The target is a calcium-mediated lectin domain-containing protein from Rhodobium, possibly just one domain of it. The binder is an antibody Fv with a heavy and a light chain.

Target sequence: MASKTILLQSIPKNWYMAWNINTQAAFNICVTLKDDSKTYVDNQCNASQSFMPPLSTGYQQVVGSNMQLQITIASSDTIKTVLQPYSVPSDTGAIIGQGYNLLLEDSNDDDYNDLYASIIAWKASG

Starting design: VH: EVQLVESGGGLVQPGGSLRLSCEASEIDEDYDLMNWVRQAPGKGLEWVSIIYYEGTTFYADSVKGRFTISRDNSKNTMYLQMNSLRAEDTAVYYCARIPVASSETFWGQGTLVTVSS VL: QSVLTQPPSVSAAPGQKVTISCSGSSSNIEYYDVSWYQQLPGTAPKLLIYDDKKRPSGIPDRFSGSKSGTSATLGITGLQTGDEADYYCGTWEASIMGTVFGGGTKLTVL

Structure prediction before any mutation:
Amino acid sequence: MASKTILLQSIPKNWYMAWNINTQAAFNICVTLKDDSKTYVDNQCNASQSFMPPLSTGYQQVVGSNMQLQITIASSDTIKTVLQPYSVPSDTGAIIGQGYNLLLEDSNDDDYNDLYASIIAWKASG
Amino acid sequence: EVQLVESGGGLVQPGGSLRLSCEASEIDEDYDLMNWVRQAPGKGLEWVSIIYYEGTTFYADSVKGRFTISRDNSKNTMYLQMNSLRAEDTAVYYCARIPVASSETFWGQGTLVTVSS
Amino acid sequence: QSVLTQPPSVSAAPGQKVTISCSGSSSNIEYYDVSWYQQLPGTAPKLLIYDDKKRPSGIPDRFSGSKSGTSATLGITGLQTGDEADYYCGTWEASIMGTVFGGGTKLTVL
């Protein structure tokens, strides 16, 4: 069993967060997305080699601090991840979006496509 | 009660290397972000590096490529490997736990690194 | 170079009050929790204020914090000679994925 917790510190409290989490692996990959106050994705799992449909998508206001993504693969010994944070500036330079891309490898082929998570937050609801 | 104790500081010549350690008495494994913060004599606090419990690291531009942060979670210990040291790296180096929106912030007492010929 | 801007010094008489400002941007202060630290001479920094305005246990209520937009303020009332210290603001900086600090403010109680 392997597990990994990814801290998403740049996701601000009270902003509105959208997420899309896809898997394409034979292993059963389970994810939880939560902060200190609320769980947004509660241990949702997928063991499909098809990238679609996503394991989870959603859109909610961020309630707490310390946003994190927890990933568990019971049948794997290791989890390798690459996390890329990003900010979206307006044309005046003010930051209007904060986000993350995450790629995950659960085996030794190093293509990092077994899970993709895209998370972005912005200040106001639509 | 969490206590952080740094060690490994000393006098080193420019171009040399030094390894700092920070031992913690207790750490919450799920949320523990560990930092190195330095303070040059008579100057302010400067963030150096952060390591997440799972091993993700980030560095200040002033130390990228020269410093490497690491941790051994089985020993509640964090390390800072400092290579290609320069005079401007002279500082007291603190390890610090700085969680977001939490009173659980802890600082060590610091270890002095002097880079001088 | 300090990402967060603080006045280099402030002073006031015992019993008086003082404020210390901390100016930042939308990548730090505007959207992330601000902490304040006290550093007495020869000691490590100590947390005074977290989450913009909250006090840890043991910090008296004469220390207060506030934030508006991209600026944060530490207030100290009833000044005592033991309050002479350097004071730093700190917060998360999303562009570097790390903590940034103000340049520090030296408080003198005259």
């Amino acid at each position: 069993m392997a597990s990994k917790t990814i801290l998403l510190q740049s996701i601000p409290k009270n902003w509105y967060m959208a997420w899309n989490i896809n898997t394409q692996a034979a292993f059963n990959i389970c994810v939880t997305l939560k902060d200190d106050s609320k769980t947004y994705v509660d241990n949702q799992c997928n063991a499909s080699q098809s990238f679609m449909p996503p394991l989870s998508t959603g859109y909610q206001q961020v309630v707490g601090s310390n946003m994190q993504l927890q990933i568990t693969i019971a049948s794997s010994d290791t989890i390798k991840t690459v996390l890329q944070p990003y900010s979206v500036p307006s044309d005046t330079g003010a930051i209007i979006g904060q986000g993350y891309n995450l790629l995950l490898e659960d085996s030794n082929d190093d293509d990092y496509n077994d899970l993709y998570a895209s998370i972005i937050a912005w200040k106001a609801s639509g | 009660e969490v206590q952080l104790v740094e060690s490994g500081g000393g006098l080193v010549q420019p171009g040399g290397s030094l390894r700092l350690s920070c031992e913690a008495s207790e750490i919450d494994e799920d949320y523990d972000l560990m930092n190195w913060v330095r303070q040059a004599p008579g100057k302010g606090l400067e963030w150096v590096s952060i390591i997440y419990y799972e091993g993700t690291t980030f560095y200040a531009d002033s130390v990228k490529g020269r410093f490497t942060i690491s941790r051994d979670n089985s020993k509640n210990t964090m390390y800072l490997q400092m290579n290609s040291l320069r005079a401007e790296d002279t500082a007291v180096y603190y390890c610090a736990r700085i969680p977001v929106a939490s009173s659980e912030t802890f600082w060590g007492q610091g270890t002095l690194v002097t880079v001088s010929s | 170079q300090s990402v967060l801007t603080q006045p280099p010094s402030v002073s006031a008489a015992p019993g008086q009050k003082v404020t210390i400002s901390c100016s930042g941007s939308s990548s730090n202060i505007e959207y992330y929790d601000v902490s304040w630290y006290q550093q007495l001479p020869g000691t490590a920094p100590k947390l005074l204020i977290y989450d913009d305005k909250k006090r840890p246990s043991g910090i008296p209520d004469r220390f207060s914090g506030s934030k508006s937009g991209t600026s944060a303020t530490l207030g100290i009332t009833g000044l005592q000679t033991g309050d002479e210290a350097d004071y730093y603001c700190g917060t998360w900086e999303a562009s570097i994925m790390g903590t940034v600090f103000g340049g520090g403010t030296k408080l003198t109680v005259l």

The site combines strands with loops, including the target stretch from Gln9 to Lys13. At the start, light Tyr31, Tyr32 and Trp92 lie along this stretch, light Asp51 forms a salt bridge with target Lys13, and light Met97 rests on target Pro85 and Tyr100. Heavy Leu33 and Tyr52 cover target Leu7 and Gln9, while heavy Glu54 pairs with target Lys4. Numbering runs sequentially along each chain rather than following an antibody scheme.

All structures and outcomes here are computed, not measured, and real binding may differ. Each round makes a substitution in the current lead, the best design so far.

## Round 1: light W92H

What verdict would you give light W92H, in CDR-L3, for binding the target?

Result: Neutral; predicted binding is flat. Tryptophan lies against target Gln9 and hydrogen bonds to Ser10. Histidine, which also has a ring nitrogen, does both and packs against Ser10 too. That likely explains the tie, although light Tyr31 loses touch with target Pro12. The starting design remains the current lead.

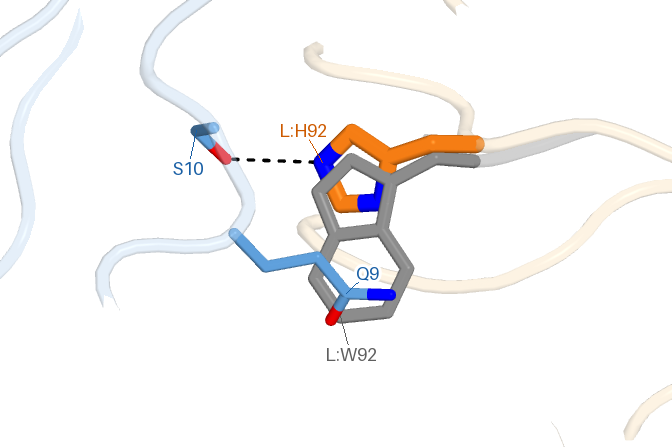
Light W92H beside target Gln9 and Ser10, with the old side chain gray, the new one orange and target residues blue. These views use one predicted model apiece and draw its polar contacts as dashes; the text goes by what most predictions agree on, which may be fewer bonds.

## Round 2: heavy Y31F

Suppose heavy Y31F were present in CDR-H1. Would the antibody become a poorer binder?

Result: No, it is predicted to be about as good as before. Tyrosine only grazes target Leu7, Asp36 and Gln68, and phenylalanine makes no lasting contact. The missing hydroxyl apparently contributes little in this design, and the substitution is set aside.

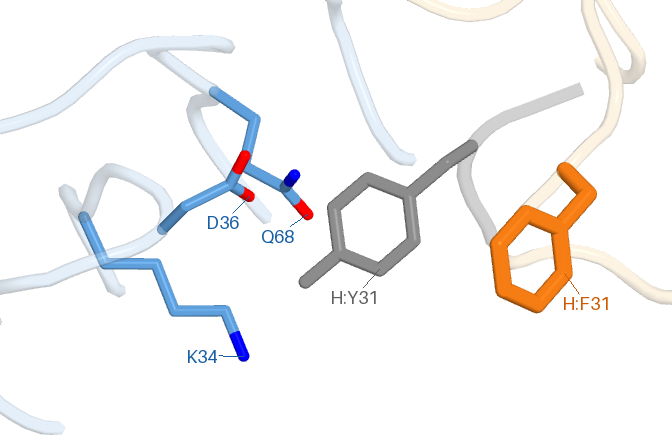
Heavy Y31F with target Lys34, Asp36 and Gln68.

## Round 3: heavy Y31N

Does heavy Y31N make the antibody stickier to the target?

Result: No, it is about equally sticky in the model. The small, polar asparagine brushes target Leu7 and Gln68, much as tyrosine does. This suggests that the aromatic ring is dispensable too. The current lead is unchanged.

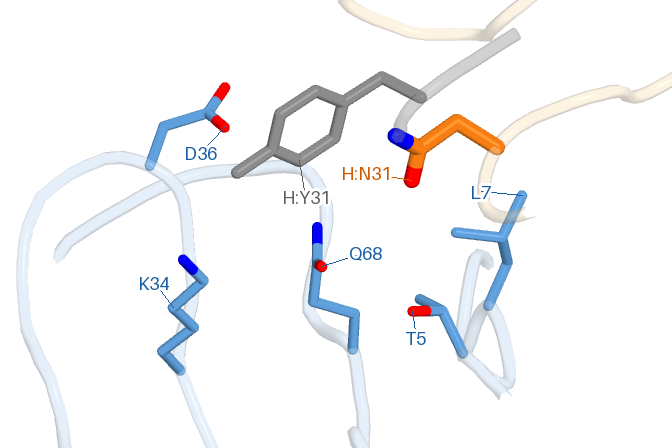
Heavy Y31N with target Thr5, Leu7, Lys34, Asp36 and Gln68.

## Round 4: light M97F

Would you judge that light M97F, in CDR-L3, makes a better or a worse binder?

Result: A better binder, by prediction. Methionine rests on target Pro85 and Tyr100, whereas phenylalanine meets Ser10, Pro85 and Tyr86. A broad, rigid ring may fill the space between the target's loop and strand better than a flexible chain. The gain comes even though heavy Tyr52 stops packing against target Leu7, and heavy Glu54 against target Lys4. Light M97F is carried forward.

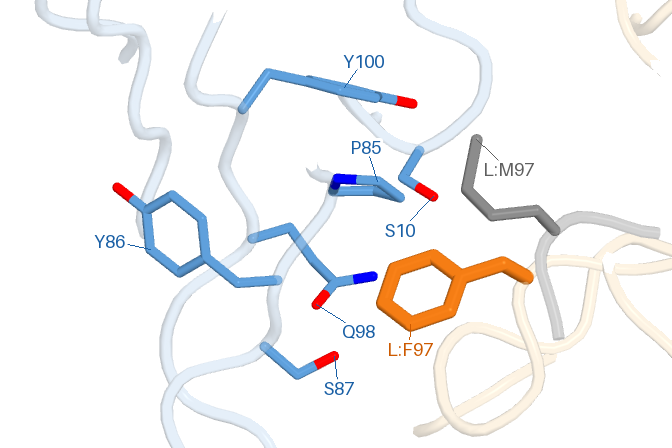
Light M97F with target Ser10, Pro85, Tyr86, Gln98 and Tyr100.

## Round 5: heavy Y31E

What is your verdict on heavy Y31E for binding the target?

Result: Favourable; predicted binding goes up. In the current lead, heavy Tyr31 now packs against target Leu7 and Gln68 and hydrogen bonds to the latter. Glutamate merely skims both, and heavy Asp30 loses its contact with target Thr5. The contacts therefore do not explain the gain. Heavy Y31E joins the current lead.

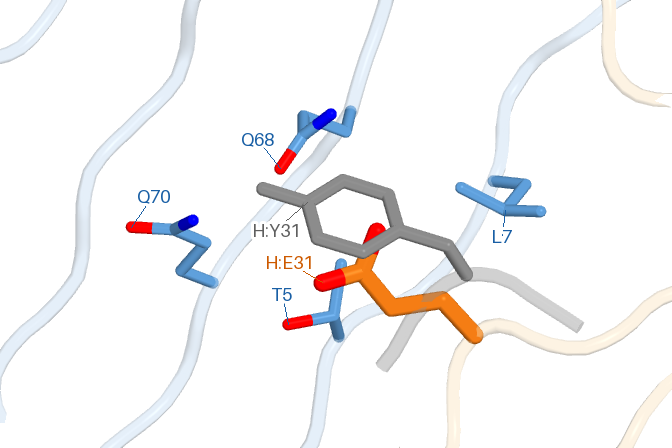
Heavy Y31E with target Thr5, Leu7, Gln68 and Gln70.

## Round 6: light A94M

Suppose CDR-L3 carried light A94M. Would binding be poorer?

Result: No, it is predicted to be better. Alanine offers only a backbone hydrogen bond to target Gln98. Methionine keeps that bond and reaches target Trp15 and Ile95, probably covering a hydrophobic patch that a methyl group cannot reach. Meanwhile, light Tyr31 trades its contact with target Lys123 for packing against Pro12 and a backbone hydrogen bond with Lys13. Light A94M is kept.

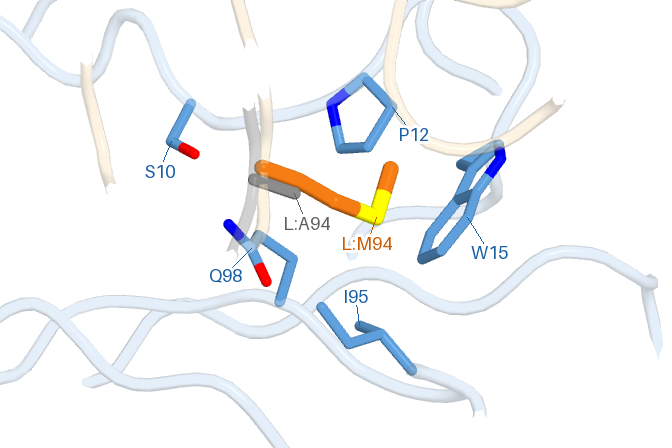
Light A94M with target Pro12, Trp15, Ile95 and Gln98.

## Round 7: light Y31F

Does light Y31F, in CDR-L1, make the antibody stickier?

Result: No, its computed grip is about the same. Both residues lean on target Trp15 and bond backbone to backbone with Lys13, while phenylalanine touches Lys123 in place of Pro12. The hydroxyl seems unnecessary, and the current lead keeps its tyrosine.

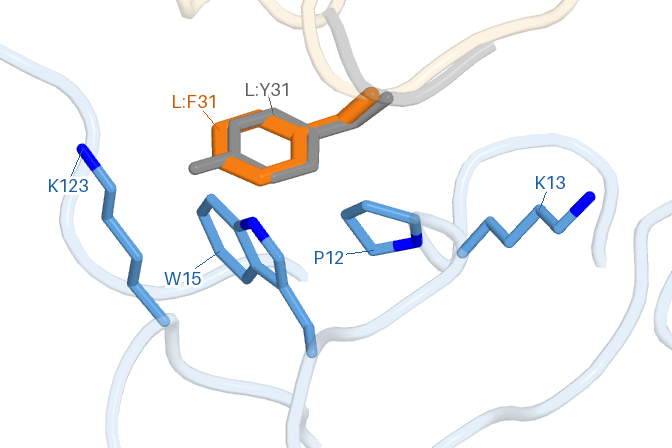
Light Y31F with target Pro12, Lys13, Trp15 and Lys123.

## Round 8: light Y32D

Can you assess whether light Y32D, in CDR-L1, gives a better or a worse binder?

Result: A far worse binder, the model predicts. Tyrosine hydrogen bonds to the backbone of target Ser10 and lies against Ser10 and Pro12. Aspartate holds no stable contact, presumably being too short to reach and too polar to replace a ring against proline.

Neighbouring light Tyr31 also loses target Pro12 and its backbone bond with Lys13. New contacts from light Tyr31 to target Lys123 and from heavy Tyr52 to target Leu7 evidently do not compensate. The substitution is dropped.

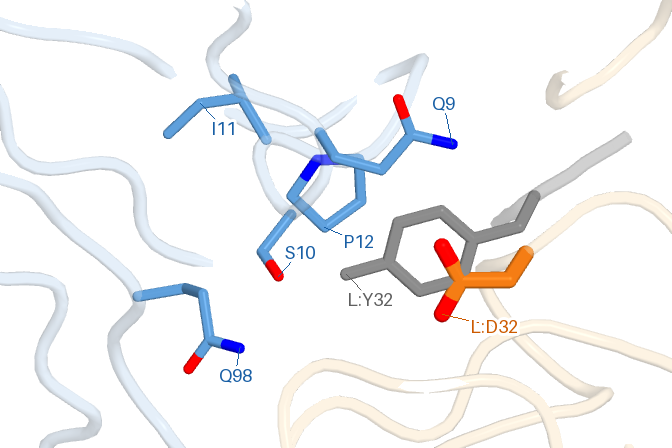
Light Y32D with target Gln9, Ser10, Ile11, Pro12 and Gln98.

## Round 9: light W92H

What verdict would you give light W92H when it is made in the current lead?

Result: Neutral; modelled binding stays level. Both side chains pack against target Gln9 and Ser10 and hydrogen bond to Ser10, and light Tyr31 picks up target Lys123. As in round 1, the smaller ring appears sufficient without being an advantage. Tryptophan stays.

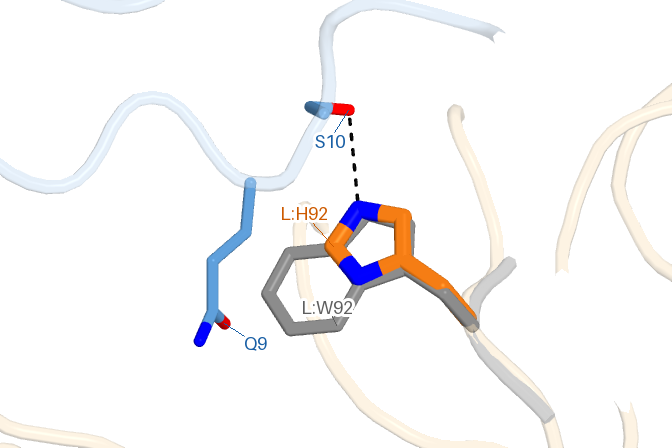
Light W92H with target Gln9 and Ser10.

## Round 10: light D51G

Suppose light D51G were present in CDR-L2. Would this be a poorer binder?

Result: No, it is expected to be a better one. By now, light Asp51 lacks its original salt bridge and only grazes target Ser65. Glycine makes no persistent contact. Elsewhere, heavy Pro99 settles against target Gln9, and light Asp33 comes near target Asp36, a normally unfavourable meeting of like charges.

Removing an underused carboxylate, or freeing the backbone, may let the antibody seat differently, but the contacts give no clear cause. Light D51G is carried forward.

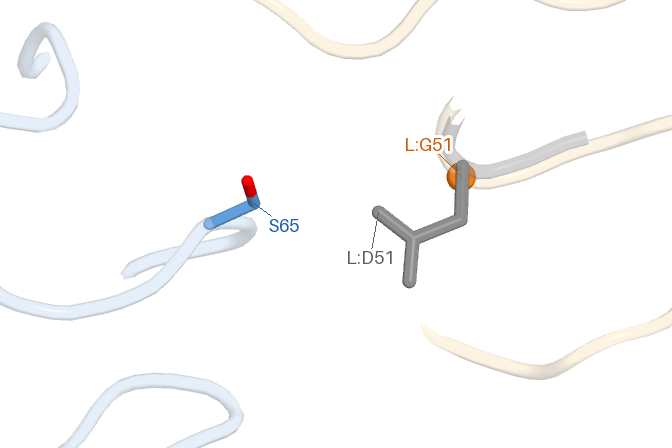
Light D51G with target Ser65.

## Round 11: heavy D30S

Does heavy D30S, in CDR-H1, make the antibody cling more tightly?

Result: No, predicted binding is about equal. Aspartate packs against target Lys4 and Thr5, and serine retains only Thr5. Neither the negative charge nor the lysine contact seems to count for much. The current lead keeps aspartate.

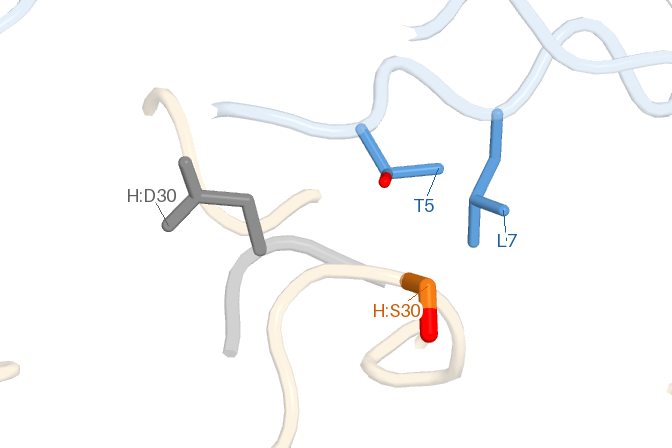
Heavy D30S with target Thr5 and Leu7, the old binder laid onto the new pose.

## Round 12: light Y31V

Would you expect a better or a worse binder from light Y31V?

Result: Neither; it stays comparable in the model. Tyrosine now touches target Pro12, Trp15 and Lys123, of which valine reaches only Pro12. Both keep the backbone bond with target Lys13, suggesting that the main chain matters more here than the ring. Valine is not adopted.

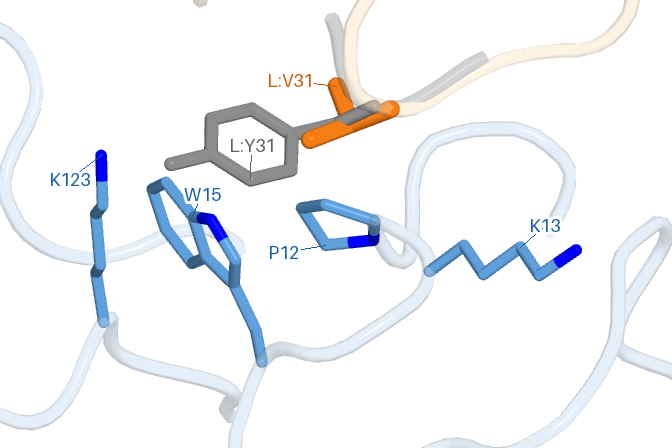
Light Y31V with target Pro12, Lys13, Trp15 and Lys123.

## Round 13: light Y31F

What is your verdict on light Y31F now that light Gly51 is in place?

Result: Neutral; computed binding is flat. Phenylalanine reproduces tyrosine's packing against target Pro12, Trp15 and Lys123, along with the backbone bond to Lys13. Again the hydroxyl appears to add little, and the current lead stands.

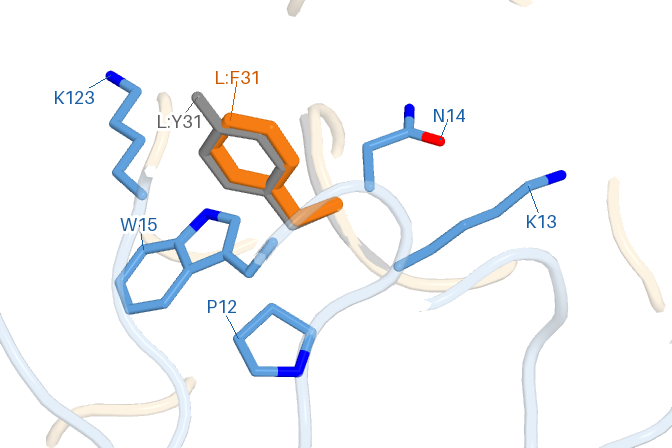
Light Y31F with target Pro12, Lys13, Asn14, Trp15 and Lys123.

## Round 14: light F97L

Suppose the antibody carried light F97L. Would it become a poorer binder?

Result: Yes, a poorer one is predicted. Phenylalanine spans target Ser10, Pro85, Tyr86 and Gln98, while leucine holds only Pro85. Light Met94 gains packing against target Gln98 without making up the difference. Since methionine also trails phenylalanine at light position 97, the ring's size and flat shape probably matter beyond simple hydrophobicity. Phenylalanine stays.

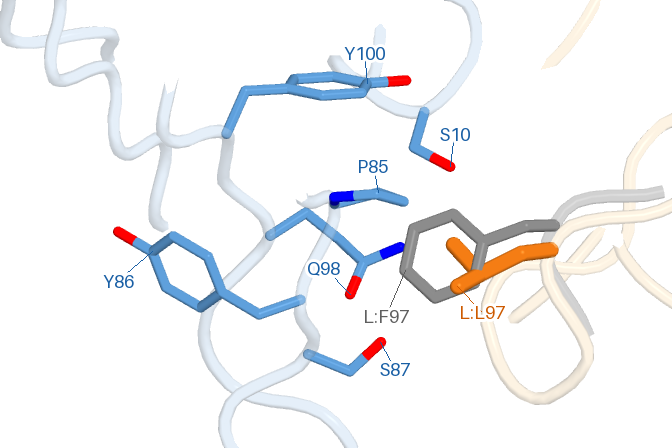
Light F97L with target Ser10, Pro85, Tyr86, Gln98 and Tyr100.

## Round 15: heavy T56S

Does heavy T56S, in CDR-H2, make the antibody stickier to the target?

Result: No, it is modelled as about equally sticky. Threonine brushes target Leu83 and Pro85, whereas serine hydrogen bonds to the Leu83 backbone. A new hydrogen bond often just replaces one made with water, which may be why this one brings no clear benefit. Threonine is retained.

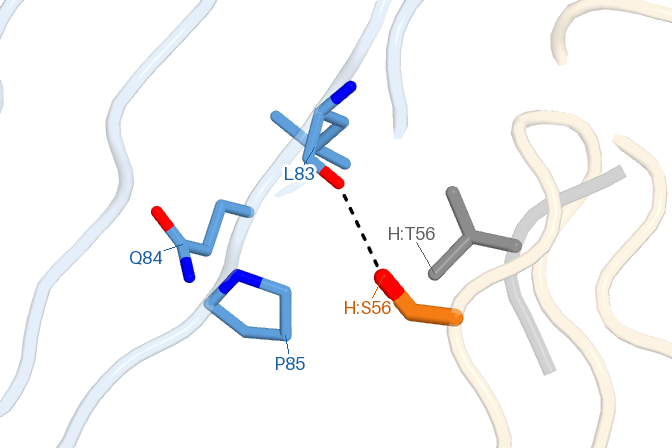
Heavy T56S with target Leu83, Gln84 and Pro85.

## Round 16: light Y32N

In your assessment, does light Y32N make a better or a worse binder?

Result: A much worse binder, by prediction. Asparagine loses tyrosine's packing against target Ser10 and Pro12 and its hydrogen bond to the Ser10 backbone. Light Tyr31 also loses its bond with target Lys13, and heavy Pro99 leaves target Gln9. Light Met94 gains packing against target Gln98 and light Asp33 parts from target Asp36, but these changes do not rescue the design.

Because neutral asparagine suffers as aspartate does, the likely cause is the loss of tyrosine's ring and reach rather than charge. Tyrosine stays.

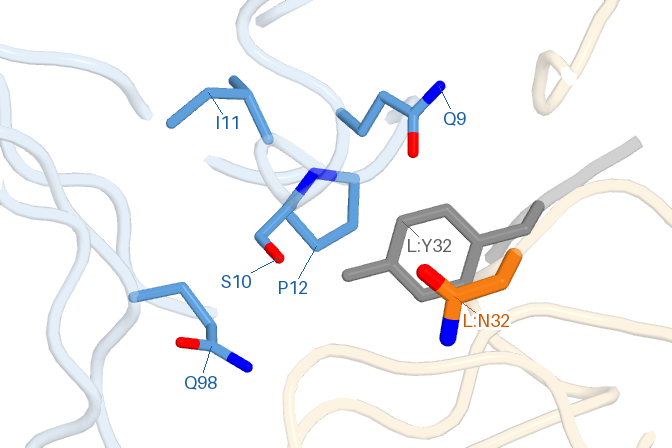
Light Y32N with target Gln9, Ser10, Ile11, Pro12 and Gln98.

## The resulting design

The best design overall carries heavy Y31E and light D51G/A94M/M97F. It is predicted to bind far better than the starting design, and its interface is modelled with confidence.

Final design: VH: EVQLVESGGGLVQPGGSLRLSCEASEIDEDEDLMNWVRQAPGKGLEWVSIIYYEGTTFYADSVKGRFTISRDNSKNTMYLQMNSLRAEDTAVYYCARIPVASSETFWGQGTLVTVSS VL: QSVLTQPPSVSAAPGQKVTISCSGSSSNIEYYDVSWYQQLPGTAPKLLIYGDKKRPSGIPDRFSGSKSGTSATLGITGLQTGDEADYYCGTWEMSIFGTVFGGGTKLTVL

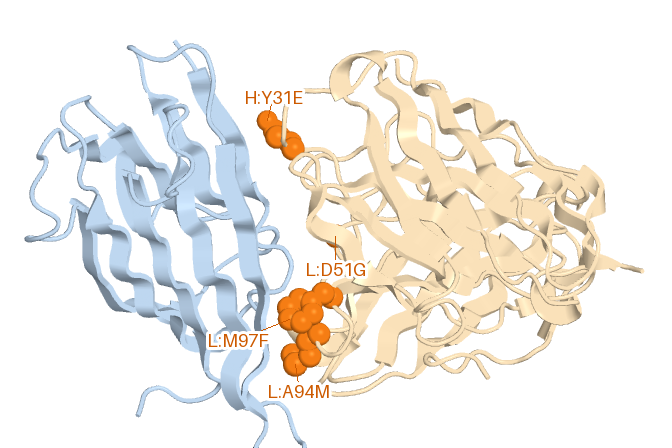
The whole final complex, with the target pale blue, the binder pale orange and side chains that differ from the start as orange spheres.

## What this target wants

The predictions favour an interface built around the light chain. They call for tyrosine at light 32, covering target Ser10 and Pro12 and bonding to the loop's backbone. At light 97 they favour an aromatic ring between target Ser10, Pro85, Tyr86 and Gln98, and at light 94 a long hydrophobic side chain such as methionine, reaching target Trp15 and Ile95.

Other contacts allow more choice. Light 92 accepts tryptophan or histidine, both hydrogen bonding to target Ser10. Light 31 accepts tyrosine, phenylalanine or valine, all able to bond through the backbone to target Lys13, and serine is tolerated at heavy 30 and 56. Glutamate at heavy 31 and glycine at light 51 are favoured for reasons the contacts leave unclear. Heavy Leu33, Tyr52, Phe58 and Pro99 add packing across target Leu7, Gln9, Leu83 and Pro85, but their preferences are untested.

Above all, the predictions advise against short polar residues at light 32, and next against replacing the ring at light 97 with leucine or methionine.